The target is a LysM peptidoglycan-binding domain-containing protein from Eubacteriales, a family of proteins named for a domain that recognizes bacterial cell walls. The designed partner is a helical minibinder of 65 residues. All structures and outcomes described here were computed; none was measured.

Target sequence: MAMTKMQYKNFIFDINPSDIKLTLKKNLAKTNVMHSTQVCSEVGESVAVISGKGRFVGENAIKKAYELIRIYNKQGADFLFTPCCAPMLAVFNKLNISYSSDSKRVEYTFEFTQQGRRKAEKYDFGYTFANEGENLFDIAERTQISIEKIVELNDFCGVFSVKEGDKVWLM

The site poses a mixed chemical problem. Its greasy surface includes the target's Phe137, Ile147, Val151, Phe156, Val159 and Phe160, with Phe79, Phe81 and Pro87 to one side. Set among these are acidic residues, Asp78, Asp138, Glu141 and Glu148, and backbone polar groups at Gly133 and Cys157 that can hydrogen bond. A binder must bury hydrophobic side chains against the first group while satisfying the charges and polar groups of the second.

Starting binder sequence: SLPMSFFKTREEADEAADILWYRLMALFEYRKEHGEEELSEDQRDELDSFGRMAKYIQRMMKELD

Modelled complex:
């Protein structure tokens, strides 16, 4: 069975990392009530962390490392494709690079954190305004309101029909 | 590395955007007709792919302008 190559943004790992670890963690909220010390309740979805290690070898090892560093420095979450689980929206939040003395081998470790709904700000006003360059999927991601709901509440006629400064109803 | 541009003209990118919109609306119409409250895993994967495609088309529209 062929393994899916790991990919994030436009970077493809020609050889998959040698070790990929999935860590799952539930988010809990604590609420103080009048006659109780604390109540814990589950809020939001589980948060996944994908971490691991690998290496680049050969004449292009340094070039690949610089490409990966460039990807790490780009802001924003994007889809992470791995051989071990379904694609997820993740932030590239840690990258370690170790160079060999002859620069023909580069070892790396990485960490991606799944971007869940709890990580985006909730809006109190029931609407937002579109930012420059946003499409409807961008607005859904940052507001944590489903694109289905946004389309239901507004009169858009295309994914790119929203323009900077347009009012977008969220409830 | 990733495939190069599939659009040679702005009109091709506009057509792709219309197709994407029709696919999105068809999904939501289907879900409404069947009273679905939760996205299936396949539907979630499809929406994720639509989001990636939207970003790509948007970039191409800028480059072809």
């Amino acid at each position: 069975m062929a393994m899916t190559k790991m990919q994030y943004k436009n970077f493809i790992f020609d050889i998959n990392p040698s070790d990929i670890k999935l860590t799952l963690k539930k988010n809990l909220a604590k609420t103080n009530v009048m006659h109780s010390t604390q109540v814990c309740s589950e809020v939001g979805e589980s948060v996944a962390v994908i971490s691991g290690k690998g290496r680049f070898v050969g004449e292009n090892a340094i070039k690949k490392a610089y490409e990966l560093i460039r990807i790490y420095n780009k802001q924003g979450a994007d889809f992470l494709f791995t051989p071990c689980c379904a694609p997820m929206l993740a932030v590239f939040n840690k990258l370690n690079i170790s160079y060999s003395s002859d620069s023909k081998r580069v070892e790396y470790t990485f960490e991606f954190t799944q971007q869940g709904r709890r990580k985006a700000e909730k809006y109190d006003f029931g609407y937002t305004f579109a930012n420059e360059g946003e499409n409807l999927f961008d607005i859904a991601e940052r507001t944590q309101i489903s694109i289905e709901k946004i389309v239901e509440l507004n009169d858009f006629c295309g994914v790119f029909s929203v323009k900077e400064g347009d009012k977008v109803w969220l409830m | 590395s990733l495939p190069m541009s599939f659009f040679k003209t702005r009109e091709e990118a506009d057509e792709a955007a219309d197709i994407l919109w029709y696919r999105l609306m068809a999904l939501f119409e289907y879900r409404k007709e069947h009273g679905e409250e939760e996205l299936s895993e396949d539907q979630r994967d499809e929406l994720d792919s639509f989001g990636r495609m939207a970003k790509y088309i948007q970039r191409m529209m800028k480059e072809l302008d």

In the starting model, two binder helices shared the work. On helix 1, Trp21 lay across the target's Leu136, Val151, Phe156, Cys157, Gly158 and Val159, and hydrogen bonded to the backbone of Cys157. Phe28 sat against Ile147, Glu148 and Val151, and Arg31 formed a salt bridge with Glu148. On helix 2, Phe50 met Phe137, Ile57 met Phe160, and Gln58 hydrogen bonded to Asn135 and to the backbone of Gly133.

The first variant carried p.Gly51Arg on helix 2, and it was predicted to stabilize the complex relative to the starting design. Gly51 had made only slight contact with the target's Phe137. Arg51 rested firmly against that ring, and the binder's pose shifted. A likely reason is reach: glycine has no side chain to offer, whereas arginine has a long one. The mutation was carried forward.

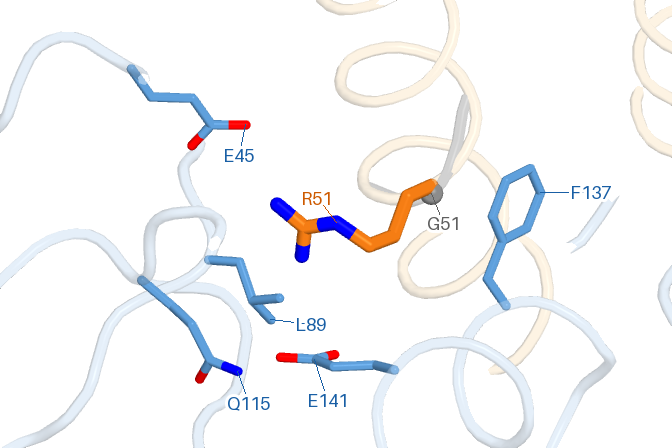
Close-up of p.Gly51Arg, with the old side chain gray, the new one orange and the target's Glu45, Leu89, Gln115, Phe137 and Glu141 blue; the old binder is laid onto the new pose. Here and below, any dashes link polar atoms that lie close in one sampled model; some don't hold up in repeat predictions, and the text doesn't count them.

The next variant combined p.Phe6Leu in the N-terminal loop, p.Leu24Phe on helix 1 and p.Gln58Arg on helix 2. It was expected to be a far weaker binder than the running best, which stayed unchanged. Before the change, Phe6 had no steady contact with the target, Leu24 packed against Phe137, and Gln58 held its hydrogen bonds to Asn135 and the Gly133 backbone while also covering Phe160. The variant's placement could not be modelled reliably, so its new contacts cannot be read. Losing the glutamine's neutral hydrogen-bonding group may have hurt, but the three mutations were not separated.

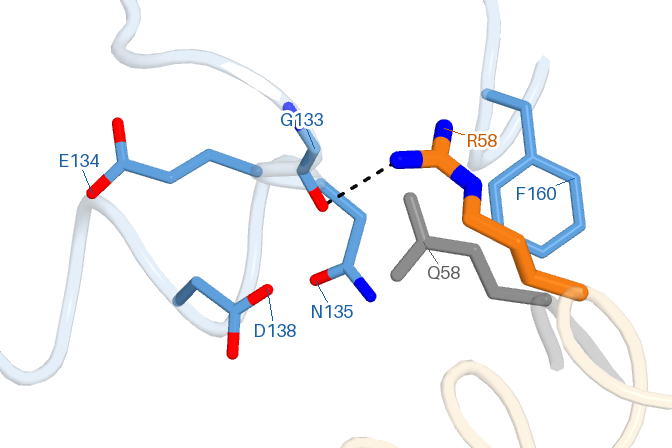
Close-up of p.Gln58Arg with the target's Gly133, Glu134, Asn135, Asp138 and Phe160.

A single mutation on helix 1, p.Arg31Val, followed. It was predicted to destabilize the complex severely, and it was not kept. Arg31 had paired its positive charge with the target's Glu148; Val31 made no lasting contact. The pose moved, Phe28 lost its contact with Val151, and binder Leu47 settled more firmly on Phe137 and Ile147. That extra greasy contact evidently did not compensate in the prediction. The probable cause is the lost charge pairing, since valine cannot answer a glutamate.

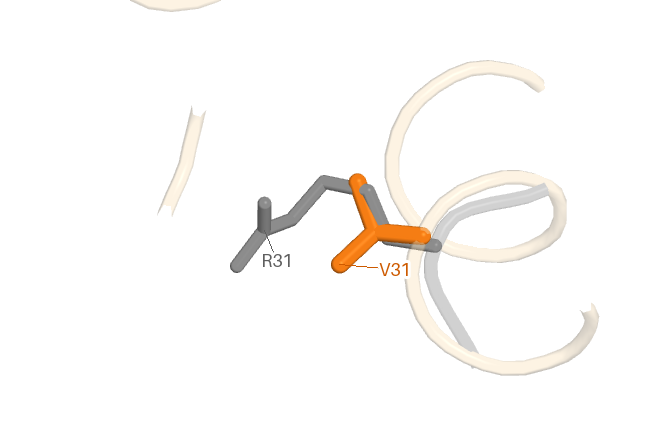
Close-up of p.Arg31Val, with the old binder laid onto the new pose; no target residue is close enough to be drawn.

Then came p.Leu47Lys, near the start of helix 2. This variant was expected to be a far weaker binder, so the running best kept Leu47. The leucine had only brushed the target's Phe137 and Ile147, yet replacing it left the model without a dependable pose. One inference is that a charged lysine was poorly suited to a place beside two hydrophobic side chains, even where contact was light.

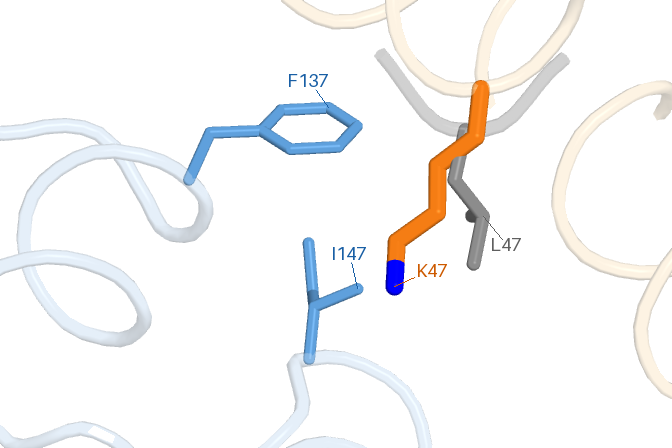
Close-up of p.Leu47Lys with the target's Phe137 and Ile147.

On helix 1, p.Phe28Asn was tested alone. It was predicted to destabilize the complex by a large margin, and Phe28 was retained. The phenylalanine had packed against the target's Ile147, Glu148 and Val151. No trustworthy placement emerged for the asparagine variant. Asparagine is smaller and polar, so it probably could not replace the hydrophobic cover that the aromatic ring gave Ile147 and Val151.

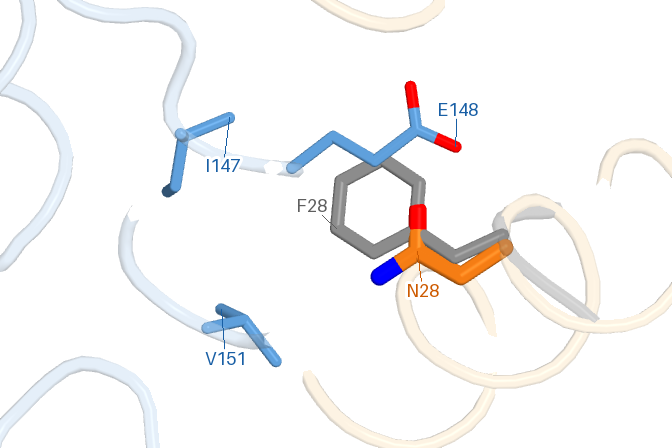
Close-up of p.Phe28Asn with the target's Ile147, Glu148 and Val151, the variant laid onto the earlier design's pose.

Another variant joined p.Leu24Val on helix 1 with p.Asp48Asn and p.Arg59Ala on helix 2. It was expected to be a much weaker binder than the running best, and none of the three was adopted. Leu24 had covered the target's Phe137, Asp48 had stood near the like-charged Glu45 of the target, and Arg59 had formed a salt bridge with Asp78. Removing Asp48's charge might have been expected to help, but the set also gave up the Arg59 salt bridge, which may have cost more. With no reliable pose and no single mutation isolated, the blame cannot be assigned.

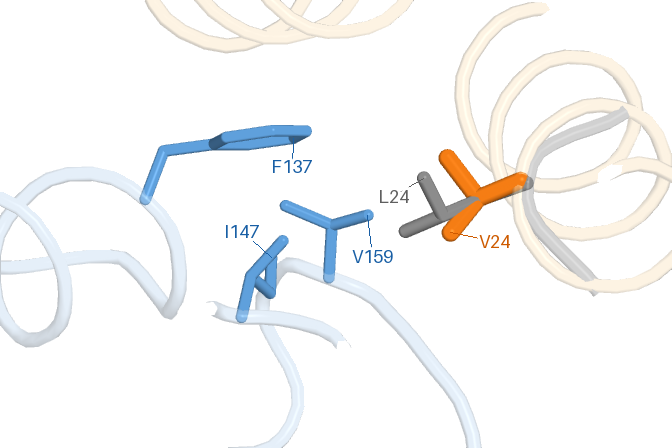
Close-up of p.Leu24Val with the target's Phe137, Ile147 and Val159, the variant laid onto the earlier design's pose.

The loop position was revisited with p.Phe6Asn alone. This variant was predicted to stabilize the complex, and Asn6 joined Arg51 in the running best. Neither Phe6 nor Asn6 had a steady contact with the target, although the pose shifted. The listed contacts therefore do not explain the gain.

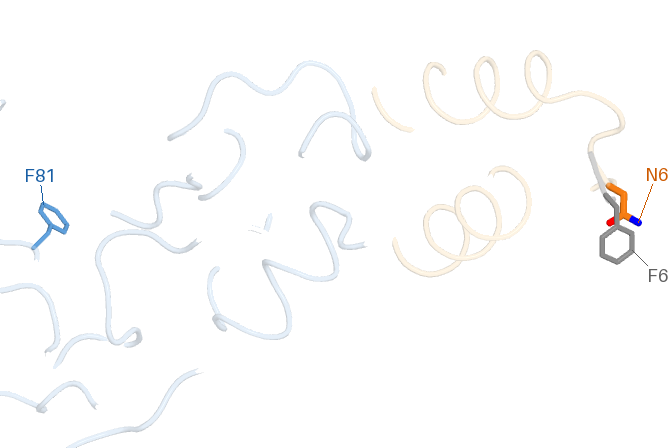
Close-up of p.Phe6Asn with the target's Phe81.

Three mutations came together next: p.Phe28Arg on helix 1, and p.Ala54Tyr and p.Ile57Phe on helix 2. The variant was expected to be a far weaker binder, and the running best stood. Phe28 had packed on the target's Ile147, Glu148 and Val151, Ala54 on Phe137 and Phe160, and Ile57 on Phe160. The new pose was too uncertain to read. Larger side chains at 54 and 57 may have been too bulky for surfaces already in contact, but the charge introduced at 28 is an equally possible culprit.

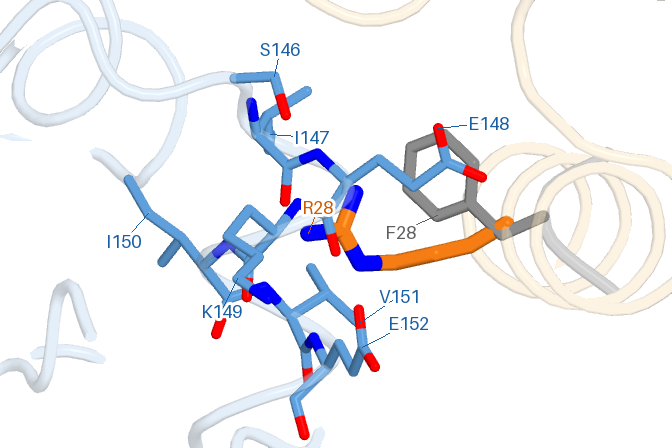
Close-up of p.Phe28Arg with the target's Ser146, Ile147, Glu148, Lys149, Ile150, Val151 and Glu152, the variant laid onto the earlier design's pose.

A subtler set paired p.Leu24Ile and p.Arg31Asn on helix 1 with p.Ile57Val on helix 2. It was nevertheless predicted to destabilize the complex greatly, and it was set aside. Ile24 still packed on the target's Phe137 and Val57 still met Phe160, but Asn31 lost both the packing and the salt bridge with Glu148. The pose shifted, and Leu20 and Phe28 gave up their contacts with Val159 and Val151. The missing positive charge at 31 is a plausible contributor, in keeping with the valine result there, though this variant does not isolate it.

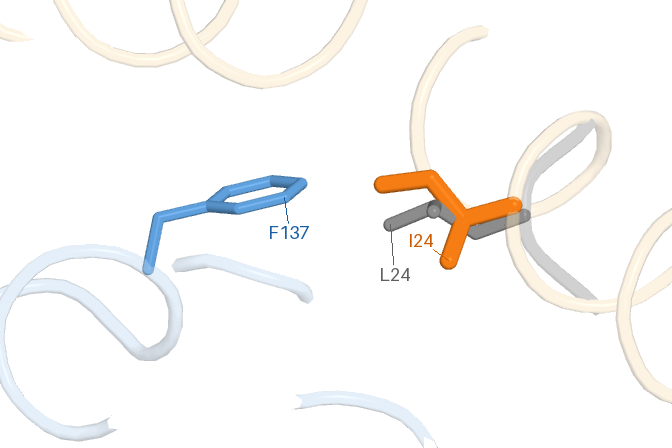
Close-up of p.Leu24Ile with the target's Phe137, the old binder laid onto the new pose.

On helix 2, p.Tyr56Leu was tried alone. It was predicted to leave binding essentially unchanged, so Tyr56 remained. Neither residue made steady contact with the target in these models, which fits the neutral result.

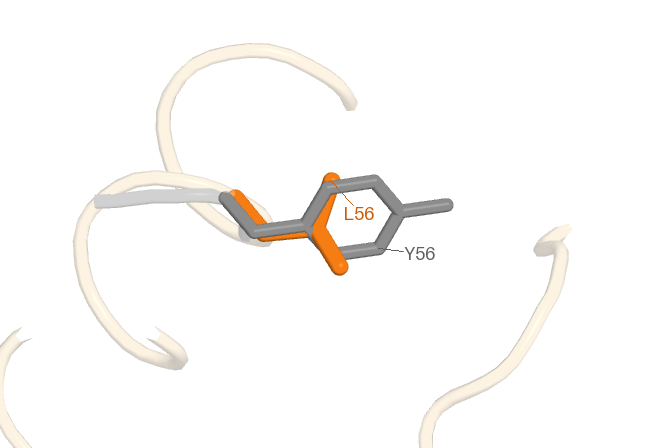
Close-up of p.Tyr56Leu; no target residue is close enough to be drawn.

The neighbouring mutation, p.Lys55His, was likewise expected to bind about as well as the running best, and it was not carried forward. Lys55 had formed a salt bridge with the target's Asp138; His55 made a hydrogen bond to the same residue, with some shift in pose. Keeping a polar partner for the aspartate may have been enough to hold the prediction level.

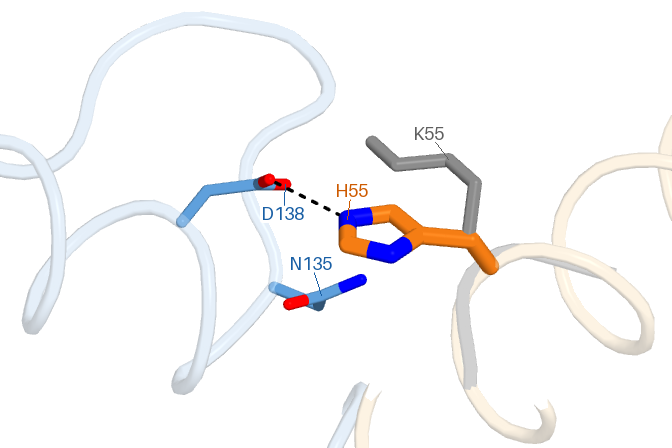
Close-up of p.Lys55His with the target's Asn135 and Asp138.

Helix 2 then received p.Asp48Glu, p.Arg52Ala and p.Arg59Asn together. The variant was expected to be a stronger binder, and all three mutations entered the running best. In the preceding model, none of these positions had a steady target contact. Afterward, Glu48 lightly touched the target's Phe79, Ala52 packed on Phe79 and Pro87, and Asn59 hydrogen bonded to Gln7 and to the backbone of Lys9. The pose also shifted: Arg51 reached Phe79, Asn6 packed on Lys5, and the backbone of Met4 hydrogen bonded to Thr4. The small, nonpolar alanine plausibly suited the greasy patch, but the gain belongs to the set.

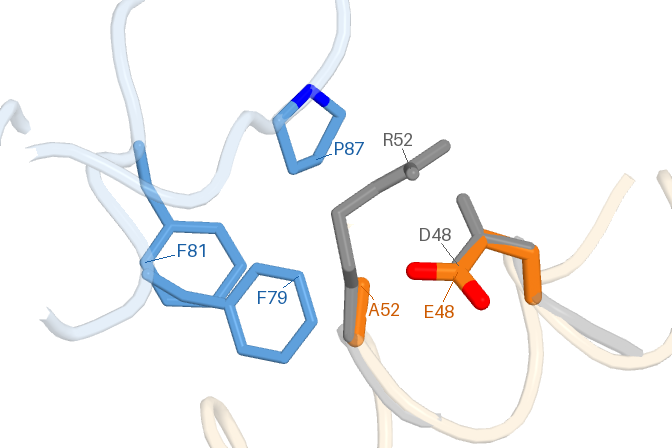
Close-up of p.Arg52Ala and p.Asp48Glu with the target's Phe79, Phe81 and Pro87, the old binder laid onto the new pose.

The following variant carried p.Glu41Asp, p.Tyr56Leu and p.Met61Arg, all on helix 2. Its predicted binding was about the same, and the running best did not change. Position 41 had no steady target contact either way. Tyr56 now packed on the target's Gln7 and Phe81, and Leu56 did the same. Arg61 kept only a light touch on Phe160, where Met61 had packed. Elsewhere, new contacts to Asp78 and Asn10 appeared while those to Thr4 and Lys5 vanished, so gains and losses may have roughly balanced.

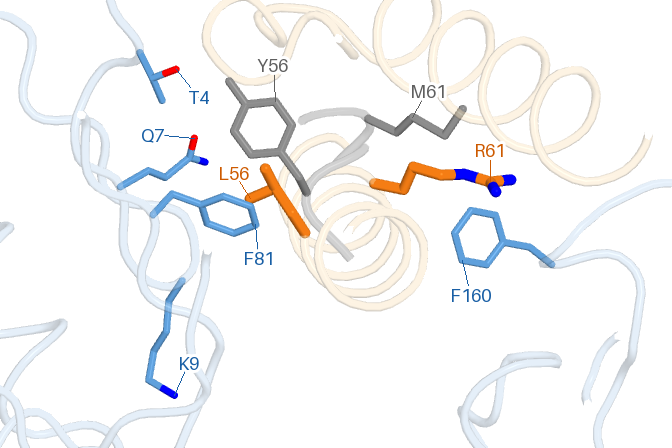
Close-up of p.Tyr56Leu and p.Met61Arg with the target's Thr4, Gln7, Lys9, Phe81 and Phe160.

Tested by itself, p.Glu41Asp was also predicted to make no real difference, and Glu41 stayed. The mutation kept the negative charge, and neither side chain steadily met the target, so a flat result is unsurprising.

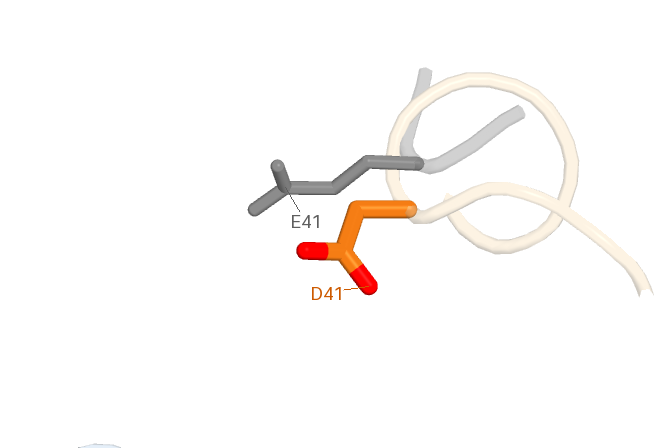
Close-up of p.Glu41Asp; no target residue is close enough to be drawn.

Another helix 2 set brought p.Phe50Val, p.Gln58Asn and p.Asn59Gly. It was predicted to destabilize the complex strongly, and it was rejected. Val50 still packed on the target's Phe137, and Asn58 on Phe160. However, Asn58 lost the hydrogen bonds to Asn135 and the Gly133 backbone, and Gly59 lost those to Gln7 and the Lys9 backbone. Contacts from Met4, Asn6 and Arg51 were lost as well. The missing hydrogen bonds offer a reasonable explanation, but the share due to each mutation is unknown.

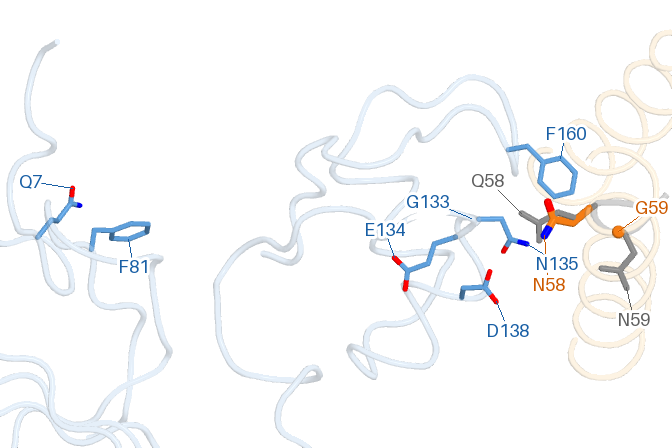
Close-up of p.Gln58Asn and p.Asn59Gly with the target's Gln7, Phe81, Gly133, Glu134, Asn135, Asp138 and Phe160.

Near the end of helix 2, p.Glu63Ala was expected to bind about as well as the running best, which therefore kept Glu63. The glutamate had packed on the target's Ile12, while the shorter alanine only grazed it. That contact apparently contributed little to the prediction.

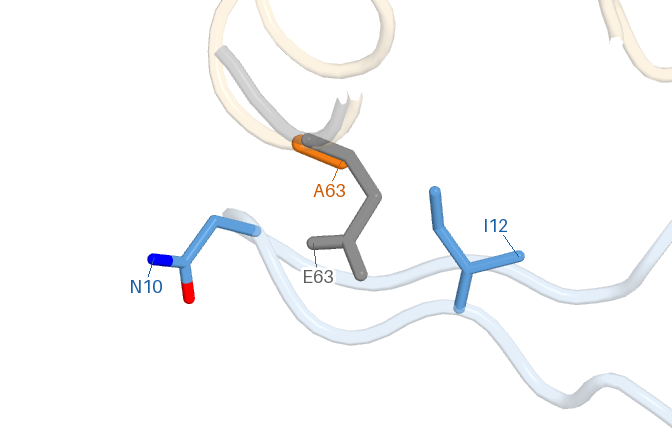
Close-up of p.Glu63Ala with the target's Asn10 and Ile12.

The overall best was thus the variant that brought in Glu48, Ala52 and Asn59, on top of Arg51 and Asn6. It was predicted to be a far stronger binder than the starting design.

Final binder sequence: SLPMSNFKTREEADEAADILWYRLMALFEYRKEHGEEELSEDQRDELESFRAMAKYIQNMMKELD

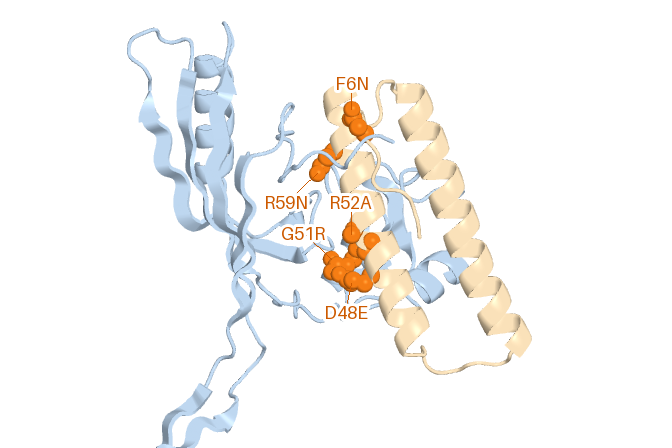
The whole final complex, with the target pale blue, the binder pale orange and the side chains that differ from the start shown as orange spheres.

What, then, does this target want from a binder? The predictions favor an aromatic residue at binder position 28, against the target's Ile147 and Val151; asparagine there did badly alone, and arginine did badly within a set. They favor a positive charge at 31 to pair with Glu148, and a hydrophobic residue at 47, where lysine fared poorly. Trp21 fills the largest share of the greasy surface in the model, but it was never varied, so its importance is inferred from contacts alone.

On helix 2, arginine at 51 is favored over glycine. Gln58 and Asn59 appear valuable for their hydrogen bonds, and a small nonpolar residue at 52 seems to suit Phe79 and Pro87, though the evidence for all three comes from combined mutations. The same caution applies to keeping Leu24, Phe50, Ala54 and Ile57 as they are. Asparagine at 6 is favored for reasons the contacts do not reveal. Positions 41, 55, 56 and 63 tolerated the single mutations tried, and 61 tolerated arginine within a neutral set. The main things to avoid are polar replacements on the hydrophobic face at 28 and 47, loss of the charge at 31, and changes that sacrifice several hydrogen bonds at once.